The target is a HicA family toxin from Gammaproteobacteria, the toxic half of a type II toxin-antitoxin system. The site addressed here spans several strands, a loop between them and one side of a helix.

Target sequence: MGFGRHRPLTYKEVTGVLRKLGFAFRNQEGSHEQWVNPGPPFRKVTVDKPKAPFHGDLIKWMSLQAGVTKKQFYKLLD

The binder was a nanobody (VHH), starting from this sequence: QLQLVESGGGLVQAGGSLRLSCTASGRTYDMGWFRQGPGKEREFVALISGNGRSTYYADSVKGRFTISRDNAKNTLYLQMNSLKSEDTAVYYCAAEGEDNYGPEPFKYWGKGTRVTVSS

Co-folded model of the target and the binder:
């Protein structure tokens, strides 16, 4: 429960938000999972499960890939 | 700098078949095909994982198109069967970079190959 909305997120929390945004797991190579929203526009989020819990920089990148701001991403945690 | 070169486009009658190829100049990971029809936005066609074991298709092409790859040749394929006039488009090969961060789903893109399906 570290620093409020910028706290690291678990794999379950990240993938839960991705599902709310219309993404689904589509493939995996090694540790990298590819979560896809075919769109339009087509979007793909790479989730590297062993790096969980994901810190703010990784959350920022996954948010950008998902087409939302980091603030919007955290808001969807509920 | 990875380069992608598509080939195999051309003029084909409806109901016909074409096979597109895309040769990469080096190592690739996930790859995909996209297309842009006249007056339309670029749209997703098919995705294949780096090891070739997982595939995913746009609904409009399921059952007619097959994505595959030959990693020994650094080559991606799209087999297009039962072609329709609405498949007329420039087809683009896309490849993931080693470090795929940023808003773009793929880092590398080919210049495209033109497919025209006539009735």
């Amino acid at each position: 429960m570290g620093f409020g909305r910028h706290r690291p997120l678990t794999y379950k929390e990240v993938t839960g938000v991705l599902r709310k945004l219309g993404f689904a797991f589509r493939n995996q190579e090694g540790s990298h999972e590819q979560w896809v929203n075919p769109g339009p526009p087509f979007r793909k989020v790479t989730v590297d499960k062993p790096k969980a819990p994901f810190h703010g920089d990784l959350i920022k990148w996954m948010s950008l890939q998902a087409g939302v701001t980091k603030k919007q991403f955290y808001k969807l945690l509920d | 700098q990875l380069q992608l070169v598509e080939s195999g486009g051309g003029l084909v009658q409806a109901g016909g078949s074409l096979r597109l190829s895309c040769t990469a100049s080096g190592r690739t990971y996930d790859m995909g095909w996209f297309r842009q029809g006249p007056g339309k936005e670029r749209e997703f066609v098919a995705l294949i994982s780096g090891n070739g074991r997982s595939t995913y298709y746009a609904d409009s092409v399921k059952g007619r198109f097959t994505i595959s790859r030959d990693n020994a040749k650094n080559t991606l394929y799209l087999q297009m069967n039962s072609l329709k006039s609405e498949d007329t488009a420039v087809y683009y090969c896309a490849a993931e970079g080693e470090d795929n961060y940023g808003p773009e789903p793929f880092k590398y893109w080919g210049k495209g190959t033109r497919v025209t399906v006539s009735s």

The site includes target residues R26, N27, E29, H32, Q34, V36, K44, T46 and D48 in the strands, P38 and F42 in the loop, and W61, L64 and Q65 in the helix. Numbering is sequential along each chain and follows no antibody scheme. All structures and effects on binding below were computed, not measured in an experiment. Each round altered the best design so far and was ranked against it.

## Round 1: G50M

G50M, in the binder's CDR2 loop, gave a predicted loss. The glycine had formed a backbone hydrogen bond with target E29, whereas the methionine variant could not be placed reliably on the target. A side chain here may crowd the backbone's close approach.

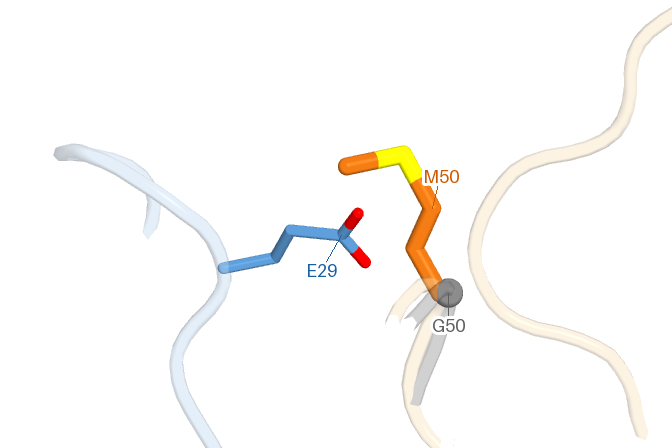
G50M near target E29, overlaid on the earlier pose, with the old side chain gray, the new one orange and the target blue. The close-ups each come from a single predicted structure, whose polar contacts are dashed; the text goes by what most predictions agree on, which may be fewer bonds.

## Round 2: P105D

With P105D in CDR3, computed binding went down. The proline had rested against target F42, and the variant had no dependable pose. A charged aspartate is probably a poor substitute for a nonpolar ring beside phenylalanine.

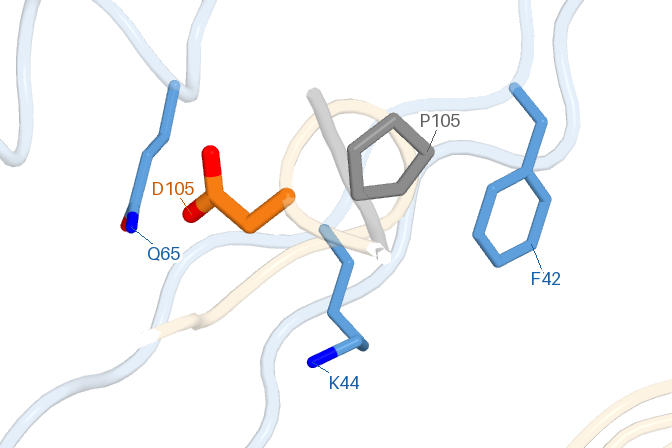
P105D overlaid on the earlier pose, with target F42, K44 and Q65.

## Round 3: G97P and N100D

The CDR3 pair G97P and N100D was expected to hurt. Binder G97 had made no consistent contact, while N100 had a backbone hydrogen bond to target Q65. The variant's placement was uncertain, and either proline's rigidity or aspartate's charge could have been responsible.

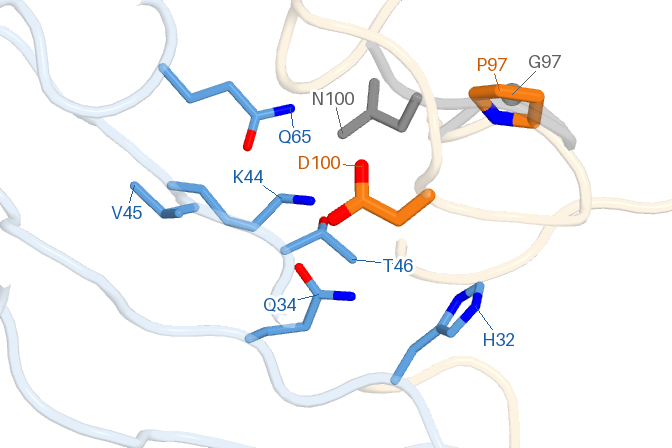
G97P and N100D overlaid on the earlier pose, with target H32, Q34, K44, T46 and Q65.

## Round 4: F106Y

F106Y, near the end of CDR3, lowered computed binding. The phenylalanine had lain against target K44, but no trustworthy pose emerged for the tyrosine. Its only addition is a hydroxyl, which may have lacked room or a hydrogen-bonding partner.

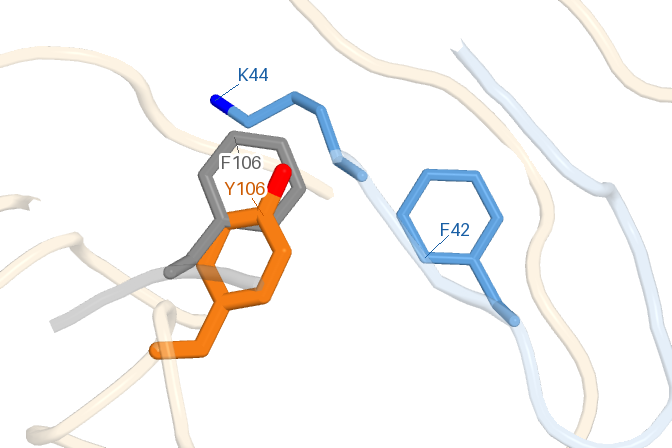
F106Y beside target F42 and K44.

## Round 5: S49H and G102D

Combining S49H in CDR2 with G102D in CDR3 produced a predicted loss. Binder S49 had sat against target N27, and G102 had only grazed target W61 and Q65. Both changes enlarged small residues, but without a settled pose or separate variants, neither could be singled out.

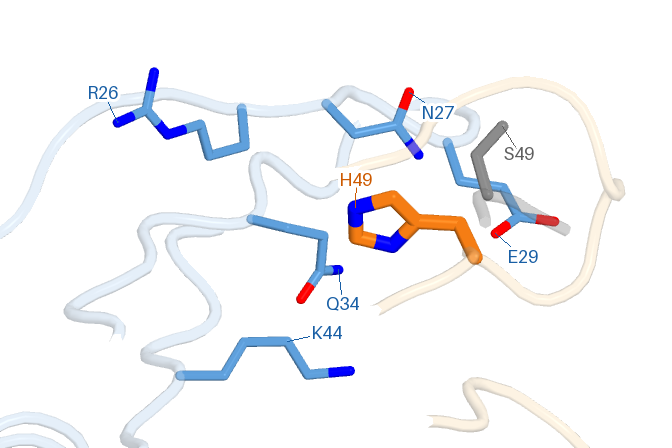
S49H with target R26, N27, E29, Q34 and K44.

## Round 6: N100D and P103Q

Computed binding fell with N100D and P103Q. In CDR3, N100 had made its backbone bond to target Q65, and P103 had brushed target L64 and Q65. The new contacts could not be established. N100D had now appeared in two losing pairs, which cast suspicion on it without isolating its effect.

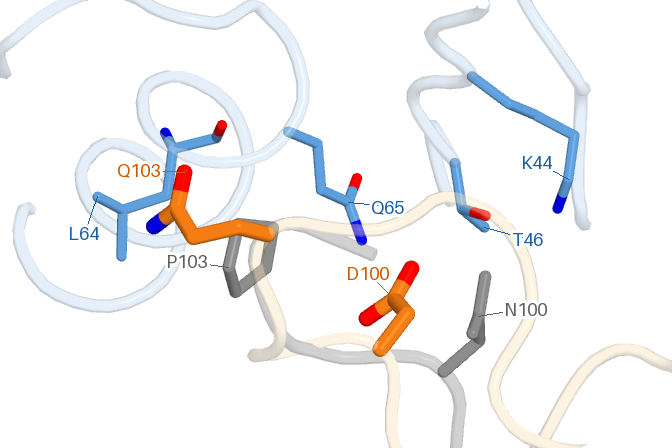
N100D and P103Q overlaid on the earlier pose, with target K44, T46, L64 and Q65.

## Round 7: S54L

S54L in CDR2 was expected to hurt binding. The serine had nestled against target N27, and the variant's position was unresolved. Leucine may be too bulky or too greasy for a spot beside this polar amide.

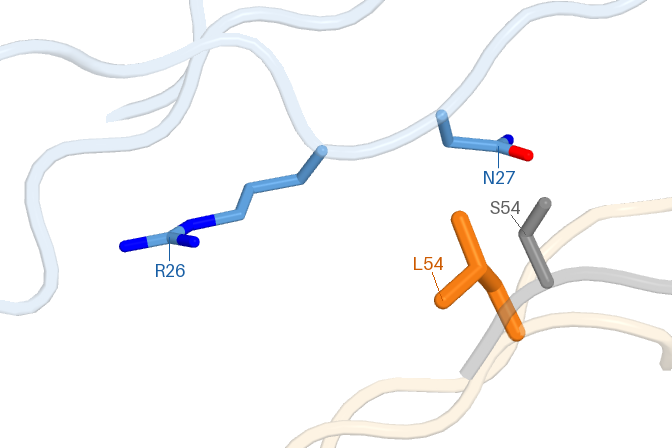
S54L beside target R26 and N27.

## Round 8: S54D

S54D also came out as a predicted loss. Serine's contact with target N27 gave way to an uncertain pose. An acid might have paired with nearby target R26, but that possibility apparently did not make up for replacing a small, neutral side chain.

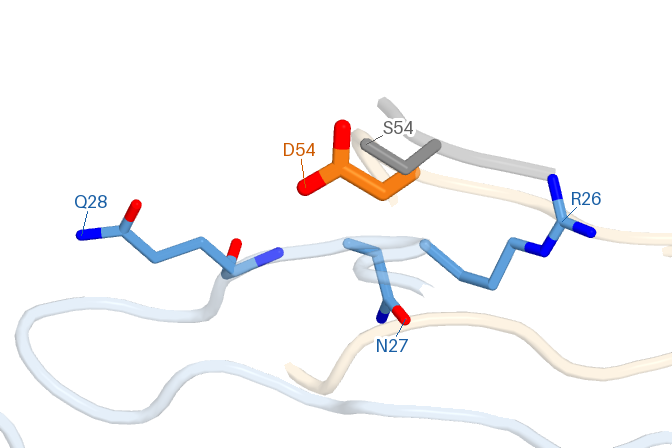
S54D with target R26, N27 and Q28.

## Round 9: Y101I

Y101I, in the middle of CDR3, sent computed binding down. The tyrosine had leaned on target L58 and W61, and the variant could not be positioned with confidence. Isoleucine is hydrophobic too, so the result suggested a need for tyrosine's reach, flat ring or hydroxyl.

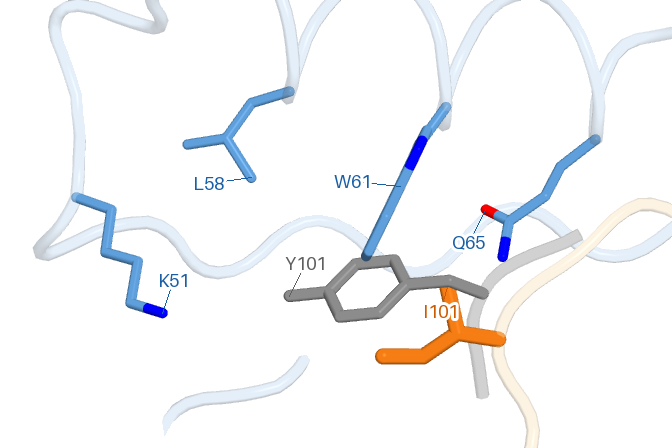
Y101I with target K51, L58, W61 and Q65.

## Round 10: G102Y and P103E

The neighboring changes G102Y and P103E brought a predicted loss. Both original residues had only skimmed the target helix, G102 at W61 and Q65, and P103 at L64 and Q65. Those light contacts did little to explain the result, and no reliable pose was obtained. Replacing a glycine-proline pair may have reshaped CDR3.

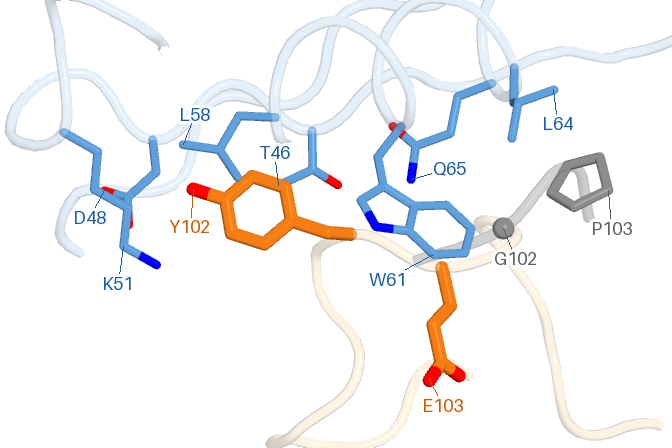
G102Y and P103E overlaid on the earlier pose, with target residues including L58, W61, L64 and Q65.

## Round 11: S49K and G50Y

Together, S49K and G50Y were expected to hurt. Binder S49 had contacted target N27, and G50 had made its backbone bond to target E29. The variant had no clear placement. As in round 1, bulk in this part of CDR2 may have kept the loop away from the target's strands.

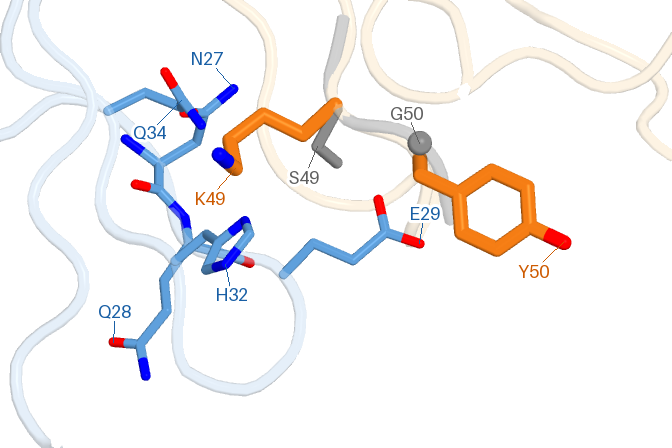
S49K and G50Y overlaid on the earlier pose, with target N27, Q28, E29, H32 and Q34.

## Round 12: N51D

Computed binding dropped with N51D in CDR2. The asparagine had made only glancing contact with target E29, and the variant's pose was doubtful. Aspartate has nearly the same shape but is negative, so repulsion from that glutamate was a plausible cause.

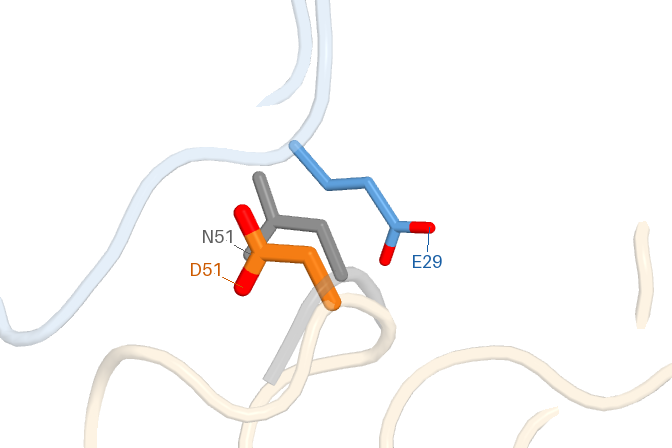
N51D near target E29.

## Round 13: S54H

S54H led to a predicted loss. Where serine had met target N27, histidine gave no interpretable pose. Leucine, aspartate and histidine differ widely in chemistry, yet all are larger than serine and all ranked below it, suggesting limited room or a role for the serine hydroxyl.

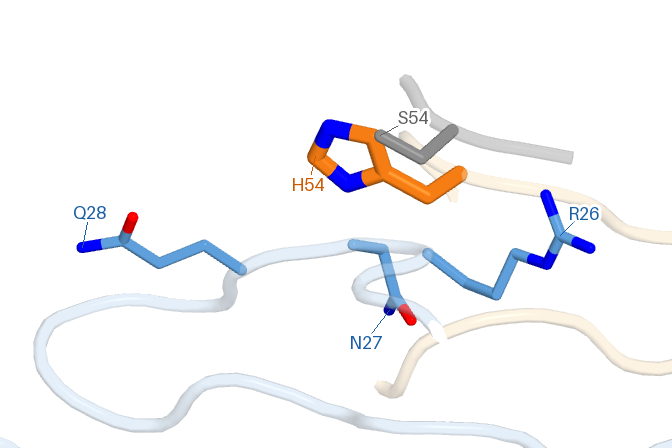
S54H with target R26, N27 and Q28.

## Round 14: Y56K

Y56K, at the far edge of CDR2, reduced computed binding. The tyrosine had covered target R26, V36 and P38 and hydrogen-bonded to R26. The lysine variant was not placed convincingly. It probably suffered from losing the broad ring and from bringing a positive charge toward an arginine.

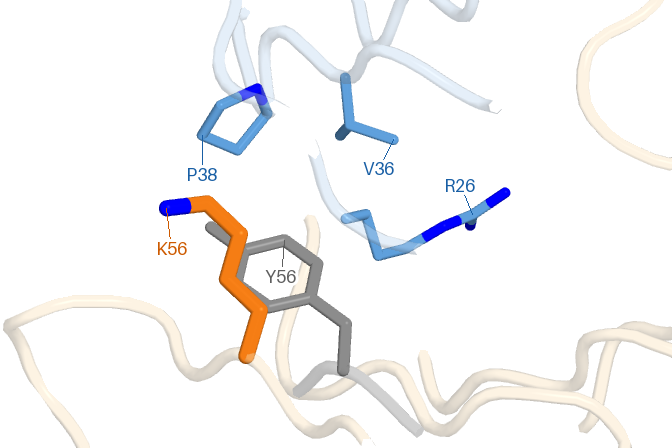
Y56K with target R26, V36 and P38.

## Round 15: L47F and S54P

L47F with S54P was expected to hurt. Binder L47, just ahead of CDR2, had lightly touched target N27 and V36, while S54 had rested on N27. No firm pose resulted, and the effects of a larger ring and a constrained backbone could not be separated. The starting sequence remained the best design so far.

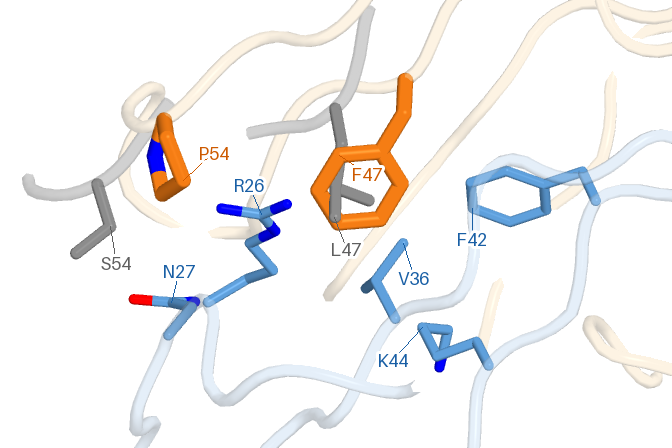
L47F and S54P with target R26, N27, V36, F42 and K44.

## Round 16: D30L

D30L, in CDR1, gave a predicted gain. The aspartate had held a negative charge close to target E29, which is also negative. Leucine instead settled against target N27 and K44. It likely helped by removing the repulsion and by offering nonpolar surface to the long hydrocarbon stem of the lysine.

Contacts also shifted elsewhere. Binder P103 now met target W61, and binder P105 met target K44. Binder F106 lost its contact with that lysine, and Y56 lost its hydrogen bond to target R26. D30L was carried forward.

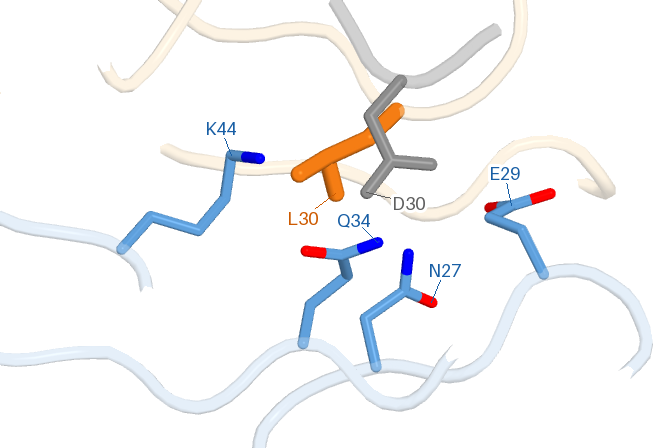
D30L with target N27, E29, Q34 and K44.

## Round 17: S54A and Y56K

Adding S54A and Y56K caused a large predicted loss. In the best design so far, binder S54 had only just reached target R26, while Y56 lay against target R26 and P38. The variant had no credible pose. Y56K was the likelier cause, having lowered computed binding alone in round 14, although S54A may have contributed. Neither was kept.

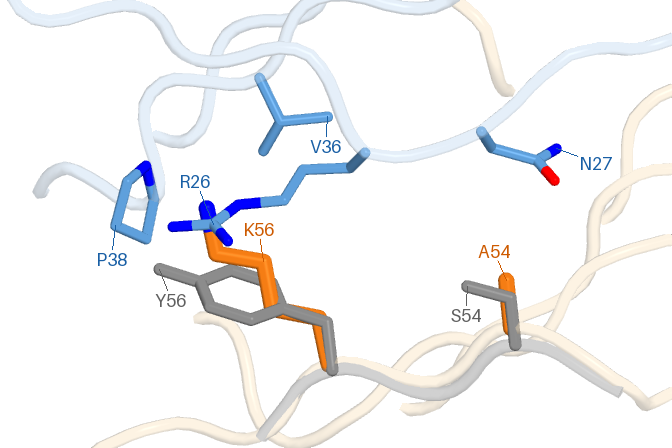
S54A and Y56K overlaid on the earlier pose, with target R26, N27, V36 and P38.

## Round 18: E96D and D99P

With E96D and D99P in CDR3, computed binding went up. Binder E96 had made a salt bridge with target K44 and a hydrogen bond to target Q34, and the shorter aspartate kept only the salt bridge. Binder D99 had lacked a stable partner, whereas proline sat against target H32. Proline may also have steadied the loop, and it removed an acid that had no lasting pairing with the target.

Elsewhere, binder L47 gained packing against target V36 and F42, and N100 gained a backbone hydrogen bond to target T46. The packing of binder P103 on target W61 and of P105 on target K44 was lost. The benefit could not be divided between the two changes, and both were carried forward with D30L.

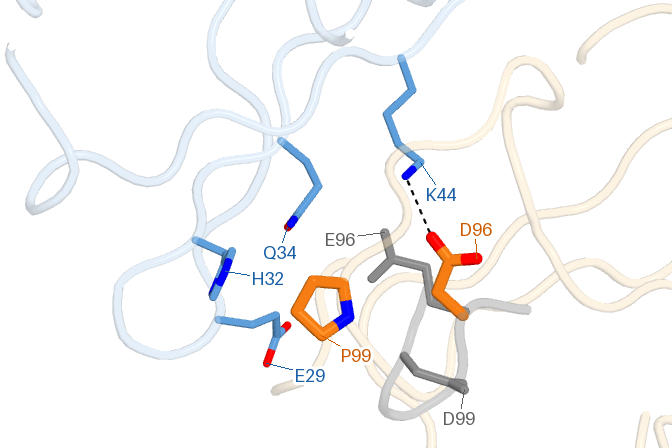
E96D and D99P with target E29, H32, Q34 and K44.

## Round 19: G102S

G102S in CDR3 was expected to help. By this stage the glycine had a backbone hydrogen bond to target Q65, which serine preserved, while binder P103 lost its packing against target L64. These contacts did not explain the predicted gain. Serine may have restricted the loop's flexibility while remaining small enough to fit. The change was kept.

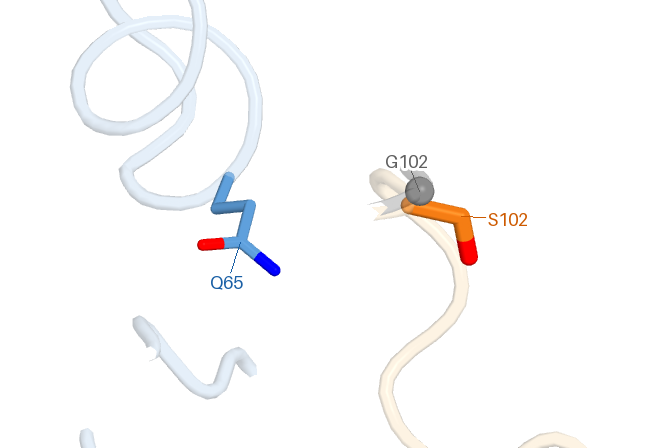
G102S beside target Q65.

## The resulting design

The best design overall carried D30L, E96D, D99P and G102S. Its computed binding ranked far above that of the start, although the modelled interface was only moderately confident.

Final sequence: QLQLVESGGGLVQAGGSLRLSCTASGRTYLMGWFRQGPGKEREFVALISGNGRSTYYADSVKGRFTISRDNAKNTLYLQMNSLKSEDTAVYYCAADGEPNYSPEPFKYWGKGTRVTVSS

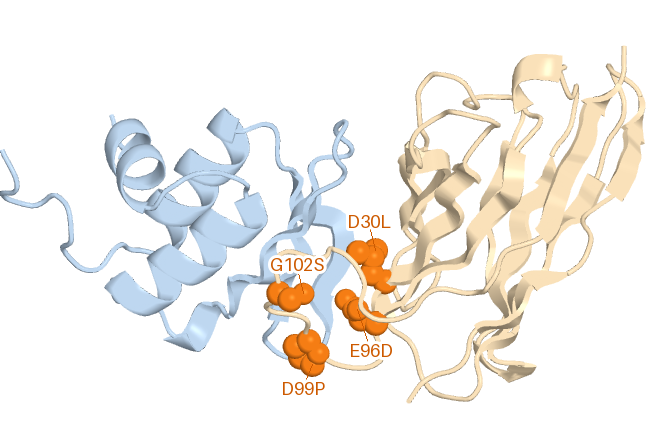
The whole final complex, with the target pale blue, the binder pale orange and the side chains that differ from the start as orange spheres.

## What this target wants from a binder

The predictions favored a nonpolar center around target F42 and K44. In the final model, binder F34, F44, L47, P105 and F106 gathered around target F42, while binder L30 and F106 lay against target K44 and D96 paired with its charge. This points to a hydrophobic residue at binder position 30, an acid at 96, proline at 105 and phenylalanine at 106, where even tyrosine ranked lower.

Along the target's R26 to E29 stretch, the favored binder kept small residues at 49, 50 and 54, a neutral asparagine at 51, and tyrosine at 56 against target R26 and P38. The backbone bond from binder G50 went to target N27 in the final model. Target E29 was met there by a salt bridge from binder R27 and by the ring of binder Y29.

Toward target H32, T46 and Q65, the predictions appeared to favor a particular CDR3 shape. Binder N100, Y101 and S102 all made backbone hydrogen bonds with target Q65. Binder Y101 also hydrogen-bonded to target H32 and rested on T46, and binder P99 covered that histidine. Tyrosine at 101 and serine at 102 were each supported by a single change, while proline at 99 was favored only as a pair with aspartate at 96.

The predictions argued against acids at binder positions 30 and 51 near target E29, larger side chains at 50 and 54, lysine at 56 near target R26, and aspartate at 105 beside target F42. Because none of the rejected variants had a reliable pose, the structural reasons for their predicted losses remain inferences.